User: The target is a DUF3168 domain-containing protein from Microbacterium: MVGYAELRARLENDLLAEIPAGTFQFVPVQKNIDRPSKPTLMLKLSSVSRHVAAQGVLMPTFVLTVISEKTDPGQADQHLDELLDILLAPIQRLRWVAFRGADKVSFQSKYTAYDIQLEALTAIKKAE
The starting binder is a nanobody: EVQLVESGGGLVQAGGSLRLSCVASGITIEDHLLAWYRQPPGNERDWVATIYGSYTFYADSVKGRFTVSRDNAKNTLYLQMNSLEPEDTATYYCWDWNYDIWGQGTLVTVSS

Folding the sequences together gives this model.
Amino acid sequence: MVGYAELRARLENDLLAEIPAGTFQFVPVQKNIDRPSKPTLMLKLSSVSRHVAAQGVLMPTFVLTVISEKTDPGQADQHLDELLDILLAPIQRLRWVAFRGADKVSFQSKYTAYDIQLEALTAIKKAE
Amino acid sequence: EVQLVESGGGLVQAGGSLRLSCVASGITIEDHLLAWYRQPPGNERDWVATIYGSYTFYADSVKGRFTVSRDNAKNTLYLQMNSLEPEDTATYYCWDWNYDIWGQGTLVTVSS
């Protein structure tokens, strides 16, 4: 059985292995950001569900939030599209993770971000 | 271009057998979570069977009669259907969870 803290760490490590070093900083979900010098990634567990098509498998859902450091709305909007392009191929190469969508959102009423919806696969405990 | 193509459907008498194939192109399905669904005439699409790694899962209505398998060298998913019953009549679809893509379907008709 794989723990959810381990899944978060694995996803973070697998993503970092696929993207250029130094492009992003990972920051804990609960931490405020203040004038960052580069884009920020935050990863949180959103939900866990059982899927009919995978009855022996749990599907945790993660949200990967990508935050542009730009405060000008037009610059941030364009920058986020570039950041999404950088992340999509690495995400799609992770065979245990599936991209399900991305939505632009406001973060801390100051920054523009993408919330990227990811589903992951984990083996569940065998039925006893 | 990413595609799933089902084949092997047809008309069969109750008690008979069929083997469905789902050939993938544009992706490698090894290590993917793959499933078969079916849609009986005038009804919703229902889950039939799933394969993920060495694990297989079956709907109660088909357990013991259907077997899902995969041939990675041929990039193909299979559904072996035995002891077919008229209620198995449906269009059968394959589905790739990783890419959220479906095939076009193959019709299976089981006559009494």
């Amino acid at each position: 059985m794989v723990g959810y803290a381990e899944l978060r760490a694995r996803l973070e490590n697998d993503l970092l292995a696929e993207i250029p070093a130094g492009t992003f900083q990972f920051v804990p979900v609960q931490k405020n950001i203040d004038r960052p010098s580069k884009p920020t990634l935050m990863l949180k567990l959103s939900s866990v569900s059982r899927h009919v098509a995978a009855q022996g498998v749990l599907m945790p859902t993660f949200v990967l939030t990508v935050i542009s450091e730009k405060t000008d709305p037009g610059q941030a909007d364009q920058h986020l599209d570039e950041l999404l392009d950088i992340l999509l191929a690495p995400i799609q190469r992770l065979r245990w993770v599936a991209f399900r969508g991305a939505d632009k959102v406001s973060f801390q009423s100051k920054y523009t971000a993408y919330d990227i919806q990811l589903e992951a696969l984990t083996a569940i405990k065998k039925a006893e | 271009e990413v595609q799933l193509v089902e084949s092997g459907g047809g008309l069969v008498q109750a008690g008979g057998s069929l083997r469905l194939s789902c050939v993938a192109s544009g992706i490698t399905i090894e290590d993917h979570l793959l499933a078969w669904y079916r849609q009986p005439p005038g009804n919703e699409r229902d889950w039939v069977a799933t394969i993920y790694g060495s694990y297989t899962f079956y709907a109660d209505s088909v357990k013991g009669r259907f077997t899902v398998s995969r041939d990675n060298a041929k990039n193909t998913l299979y559904l072996q259907m035995n002891s077919l019953e008229p209620e198995d009549t449906a269009t059968y679809y394959c589905w790739d969870w990783n890419y959220d893509i479906w095939g076009q379907g193959t019709l299976v008709t089981v006559s009494s």
Where does it sit?

Reply: On target strands including V57, V97 and E119 to A123, with neighbouring loops around A53 and R95 and a helical edge at Q92. Numbering is sequential along each chain, not an antibody scheme. All structures are computer models, and binding outcomes are predicted from them rather than measured.

User: Are H32->R, G53->L and D100->N in the binder worth making?

Reply: Probably, yes. A large gain is predicted, so this mutant becomes the working design. R32 trades histidine's hydrogen bond to target R95 for packing against it, despite their like charges. L53 has no steady contact and N100 only grazes target R100, though removing an acid alters the local charge. Binder L33 gains target H51, and binder N98 bonds to the target's V97 backbone. No single swap can take the credit.

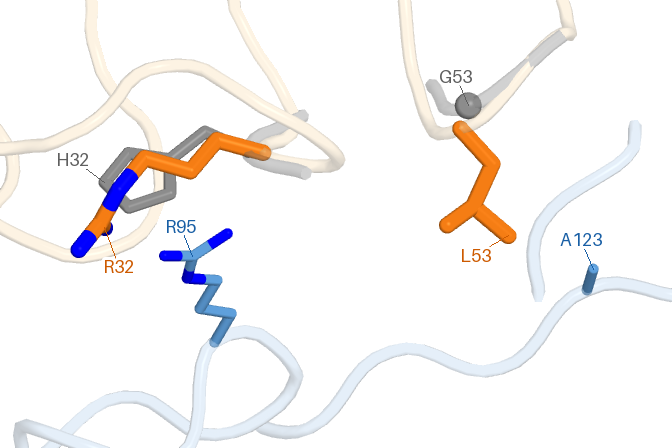
H32->R and G53->L with target R95 and A123, old side chains gray, new ones orange and target residues blue. Here and below, any dashes link polar atoms that lie close in one sampled model; only those that persist from model to model count as bonds in the text.

User: True or false: adding T28->D, L33->R, W97->F and N98->R loosens binding.

Reply: True, the predicted loss is large, with no reliable pose. Binder W97 lies across target W96 to A98 and E119 to L121, and binder L33 also meets L121. Shrinking one and charging the other plausibly spoils that packing.

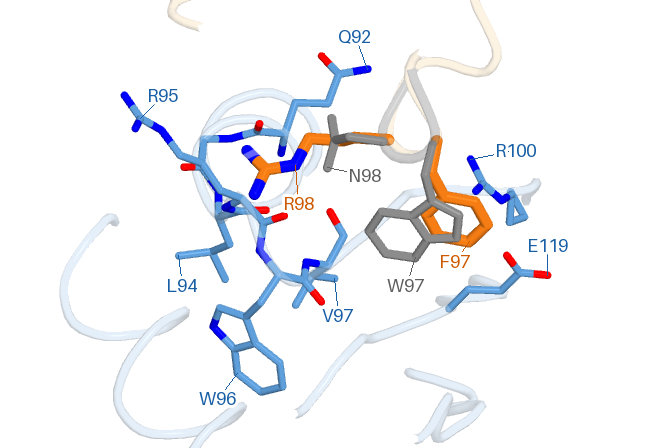
W97->F and N98->R, overlaid on the earlier pose, with target Q92 to V97, R100 and E119.

User: Would R32->K, L33->K and Y52->M strengthen the grip?

Reply: No, the modelled grip weakens sharply, and placement becomes uncertain. Binder L33 and Y52 both cover target L121, a hydrophobic spot that lysine and flexible methionine may suit poorly.

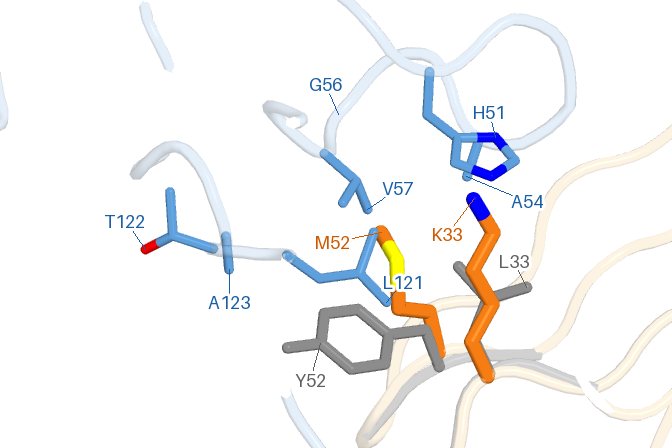
L33->K and Y52->M, overlaid on the earlier pose, with target H51, V57 and L121.

User: What would you anticipate from Y52->H alone?

Reply: A steep predicted decline, without a dependable pose. Tyrosine rests against target V57 and L121, and histidine is probably too small and polar for that surface.

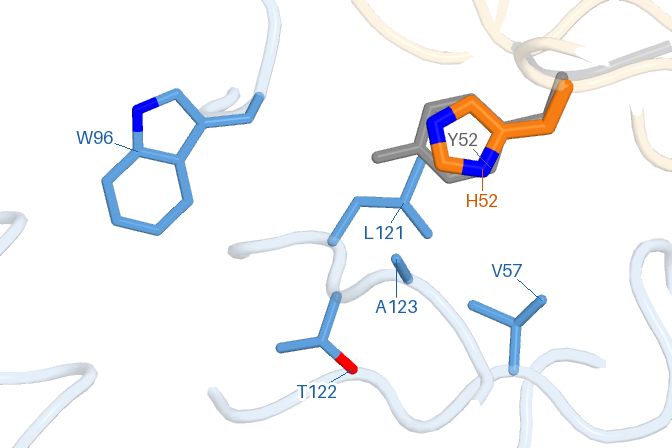
Y52->H with target V57, W96 and L121 to A123.

User: Do Y52->M, L53->D and Y99->I make the binder stick better?

Reply: No, predicted binding is much worse, and no convincing pose emerges. Of the replaced residues only Y52 makes substantial contact, so losing its ring is the likeliest cause, though unproven.

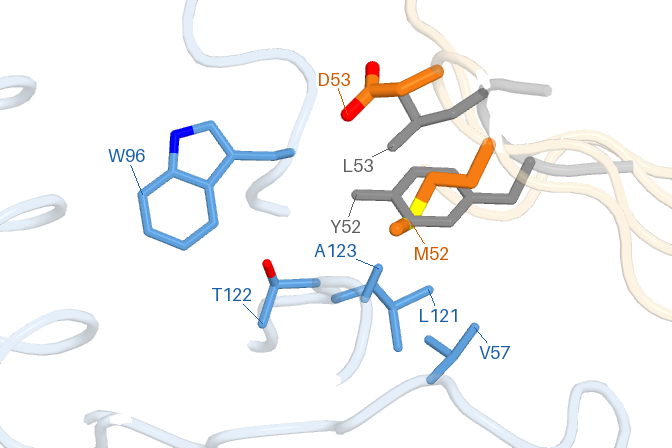
Y52->M and L53->D with target V57, W96 and L121 to A123.

User: Does Y52->W reduce affinity?

Reply: No, computed affinity seems steady. Tryptophan keeps target V57 and L121 and extends to T122 and A123. A large aromatic evidently fits, but the extra reach brings no clear benefit, so Y52 stays.

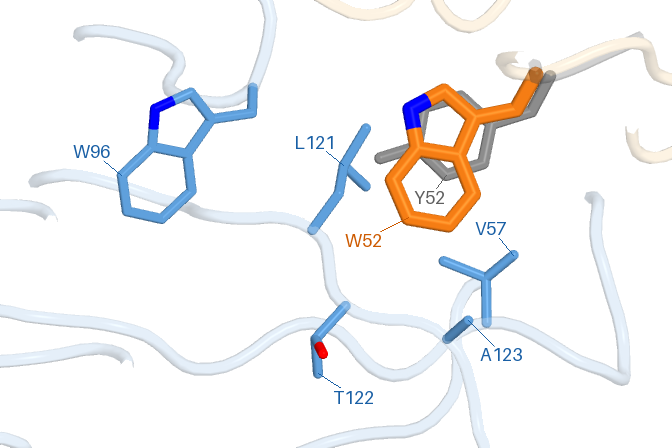
Y52->W with target V57, W96 and L121 to A123.

User: Is N98->Q worth it?

Reply: Probably, yes. A gain is predicted, and Q98 joins the working design. Asparagine's side chain hydrogen-bonds to the backbone of target V97. Glutamine also reaches the backbone of target Q92 and L94 while lying against R95 and A98. Its extra carbon seems to carry the amide within reach of more partners.

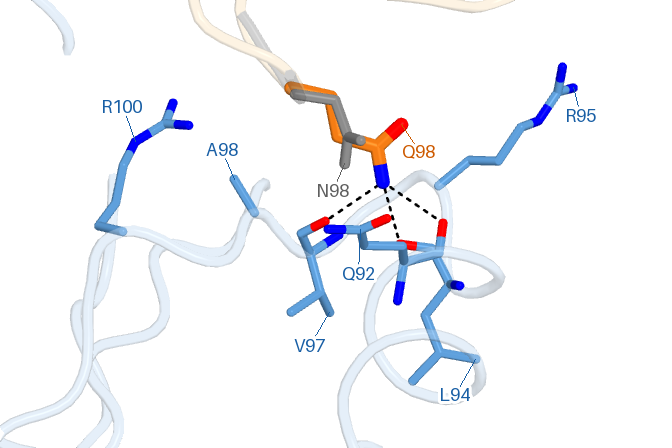
N98->Q with target Q92, L94, R95, V97 and A98.

User: True or false: the mutant with E30->D, L33->Q and F57->M binds less tightly than the working design.

Reply: True, as predicted by the models. D30 gains a salt bridge to target R95, and Q33 a hydrogen bond to target H51. But M57 leaves target A54, Q55 and V57 for V52 and A53, and binder W47 and T50 lose their bonds to the A53 backbone. Those losses may outweigh the new polar contacts.

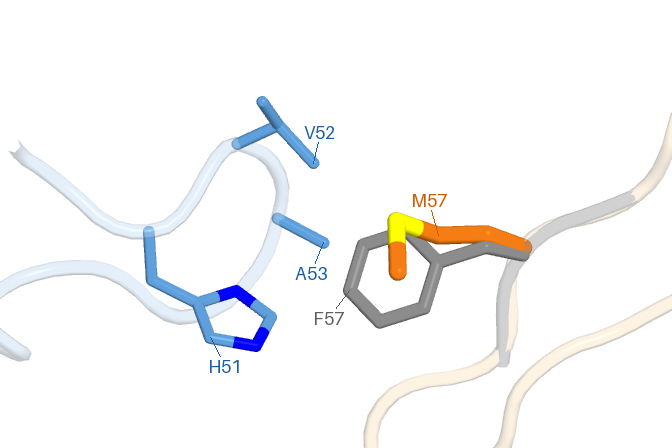
F57->M, with the old binder overlaid on the new pose, beside target H51, V52 and A53.

User: Would E30->G, Y52->L, L53->G and F57->Y tighten the hold?

Reply: No, it is predicted to weaken greatly. G30 loses the backbone hydrogen bond to target R95, while L52 and Y57 merely brush target L121 and Q55. Several parts of the interface loosen together.

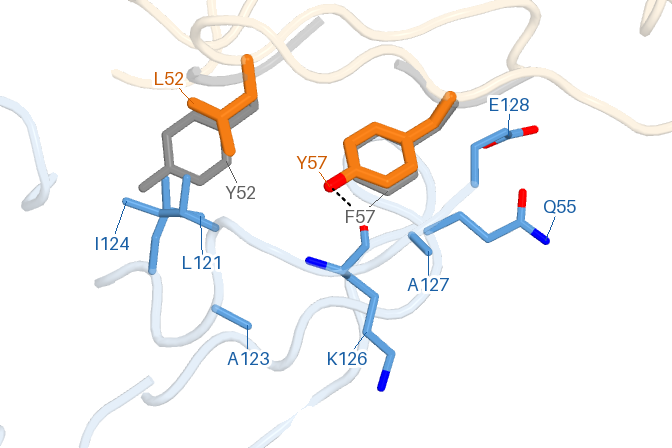
F57->Y and Y52->L with target Q55, L121, A123 and I124.

User: What should I expect from Q98->E?

Reply: A decline in predicted binding. Glutamate forms a salt bridge with target R95 but gives up the bonds to the backbone of target Q92, L94 and V97. Unlike an amide, its carboxylate cannot donate hydrogen bonds, which likely explains the loss.

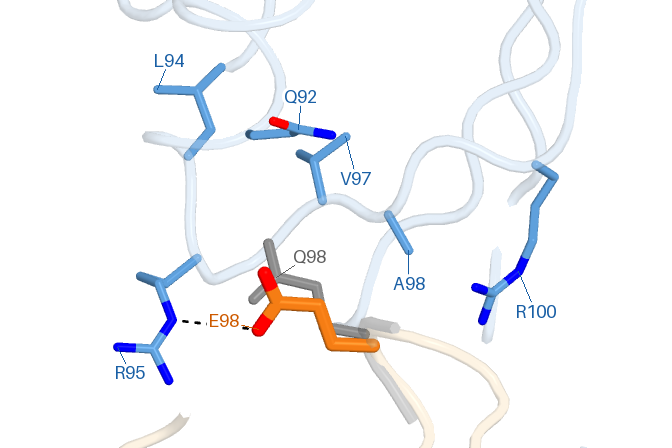
Q98->E with target Q92, L94, R95 and V97.

User: Does the binder stick better with Y52->W, F57->Y and Y99->F?

Reply: No, predicted binding stays roughly level, so the working design is unchanged. W52 spreads over target V57 and L121 to A123, Y57 keeps target A54 and V57, and F99 keeps target Q92. Each ring seems to do much the same job as before.

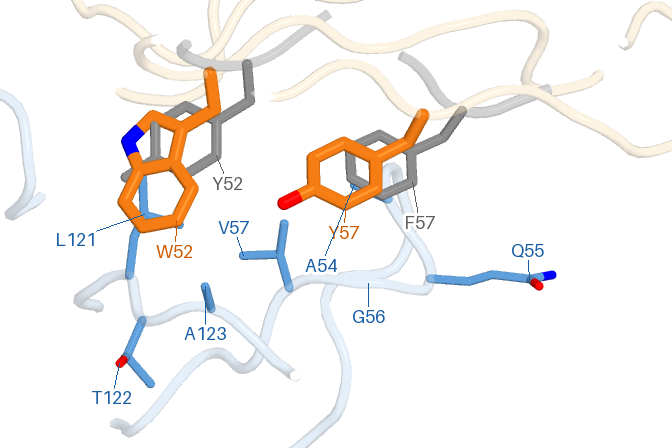
F57->Y and Y52->W with target A54 to V57 and L121 to A123.

User: Do D31->V, Y55->L and Y99->W lower affinity?

Reply: Yes, computed affinity drops steeply. L55 loses tyrosine's contact with target I124, but V31 still skims target R95 and W99 still meets target Q92. The contacts don't explain so large a fall.

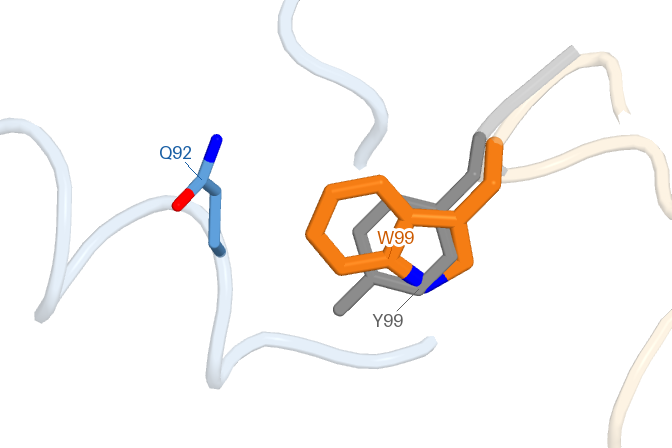
Y99->W with target Q92.

User: How about E30->G, R32->N and F57->Y? Worth it?

Reply: Probably not; binding is predicted to fall sharply. Y57 adds a hydrogen bond to the target's Q55 backbone, but G30 lets go of target R95, N32 hardly reaches it, and binder Y99 leaves target Q92. Glycine may make CDR1 too flexible to hold R95.

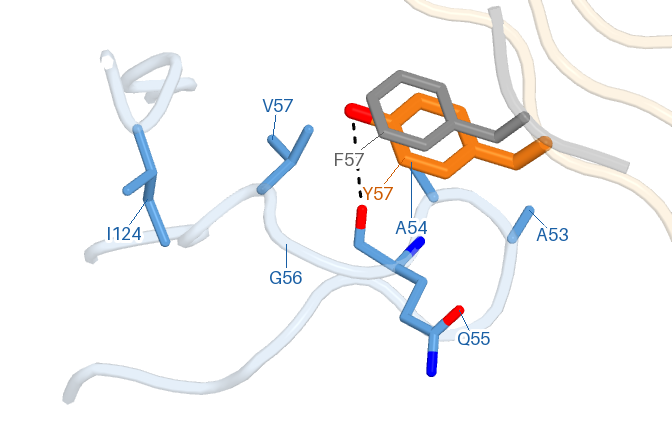
F57->Y with target A53 to V57 and I124.

User: True or false: L33->I, Y52->F and Q98->P weaken binding.

Reply: True, a severe loss is predicted, with no trustworthy pose. Proline lacks Q98's hydrogen-bonding amide and constrains the backbone, making it a plausible culprit, though the other swaps also alter residues covering target L121.

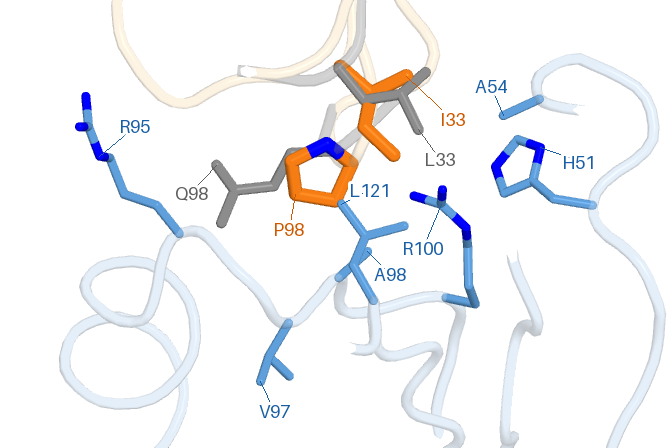
Q98->P and L33->I, overlaid on the earlier pose, with target H51, R95, V97 and L121.

User: Would R32->K, Y52->W, F57->Y and Y99->F strengthen the grip?

Reply: Yes, predicted binding strengthens, and all four enter the working design. R32 held its charge near target R95; now K32 and binder T28 both lean against that residue. W52 covers target V57 and L121 to A123, while Y57 and F99 retain their predecessors' contacts. The three aromatic swaps were neutral together, so R32->K makes the difference in this background, perhaps by fitting more comfortably beside R95.

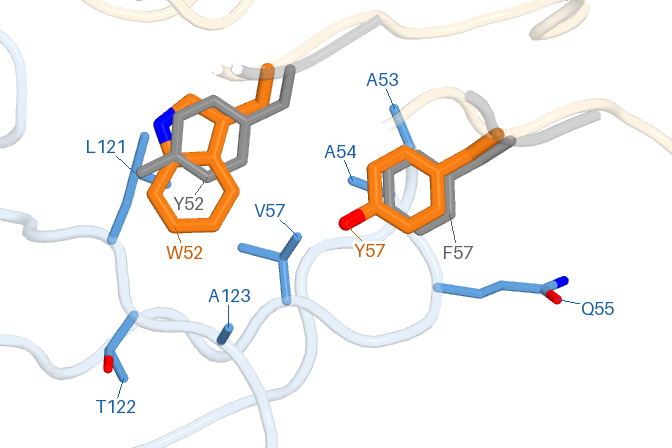
F57->Y and Y52->W with target A54, Q55, V57 and L121 to A123.

User: What outcome would you anticipate for N100->S?

Reply: Essentially no predicted change, so N100 stays. Either side chain only grazes target R100. Binder W97 loses its hydrogen bond to target E119 at no evident cost.

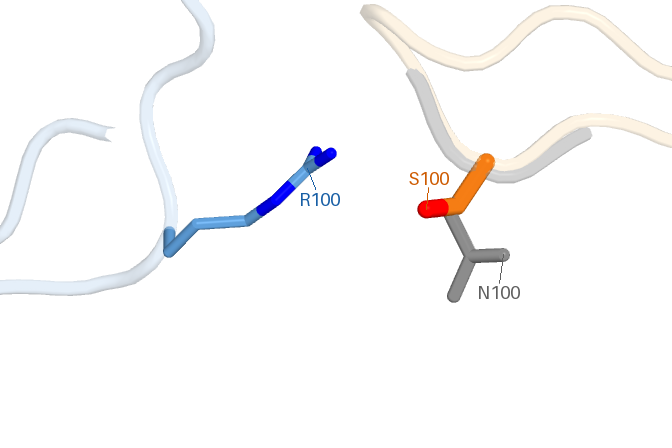
N100->S with target R100.

User: Do E30->G, W52->L, Q98->R and F99->Y improve binding?

Reply: No, predicted binding is far worse, and the binder shifts to a different pose. G30, R98 and Y99 have no stable contacts, and L52 lands on target L83 and I86. Losing the large ring and the amide together may unseat it.

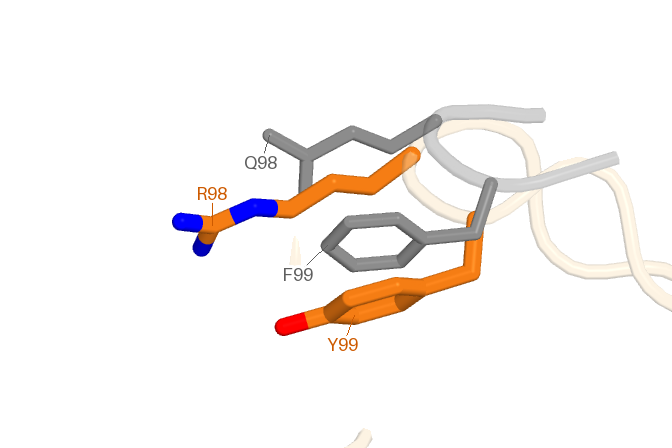
Q98->R and F99->Y, with the old binder overlaid on the new pose and no target residue near enough to draw.

User: Which design comes out best?

Reply: The one carrying H32->K, Y52->W, G53->L, F57->Y, N98->Q, Y99->F and D100->N relative to the start: EVQLVESGGGLVQAGGSLRLSCVASGITIEDKLLAWYRQPPGNERDWVATIWLSYTYYADSVKGRFTVSRDNAKNTLYLQMNSLEPEDTATYYCWDWQFNIWGQGTLVTVSS
It is predicted to bind far better than the starting nanobody, with moderate confidence in the modelled interface.

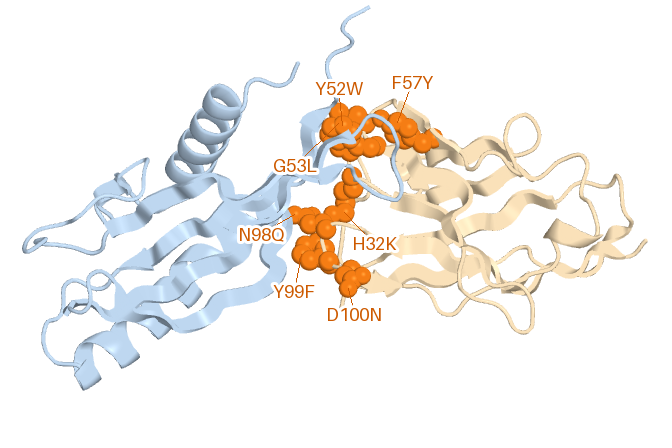
The final complex, target pale blue and binder pale orange, with side chains changed from the start as orange spheres.

User: What does this target want from a binder?

Reply: The predictions favor hydrophobic cover around target L121, supplied by binder L33, W97 and a tyrosine or tryptophan at 52. They favor glutamine at binder 98, bonding to the target's backbone. An aromatic at binder 57 meets the target loop around A54, beside the hydrogen bonds from binder W47 and T50. Binder K32 and the backbone of E30 engage target R95, and binder F99 rests on target Q92.

They disfavor histidine at binder 52 and glutamate at 98, even though glutamate adds a salt bridge. Glycine at 30, polar or charged residues at 33, nonaromatic residues at 52 and a smaller ring at 97 also look risky, but those appear only alongside other swaps.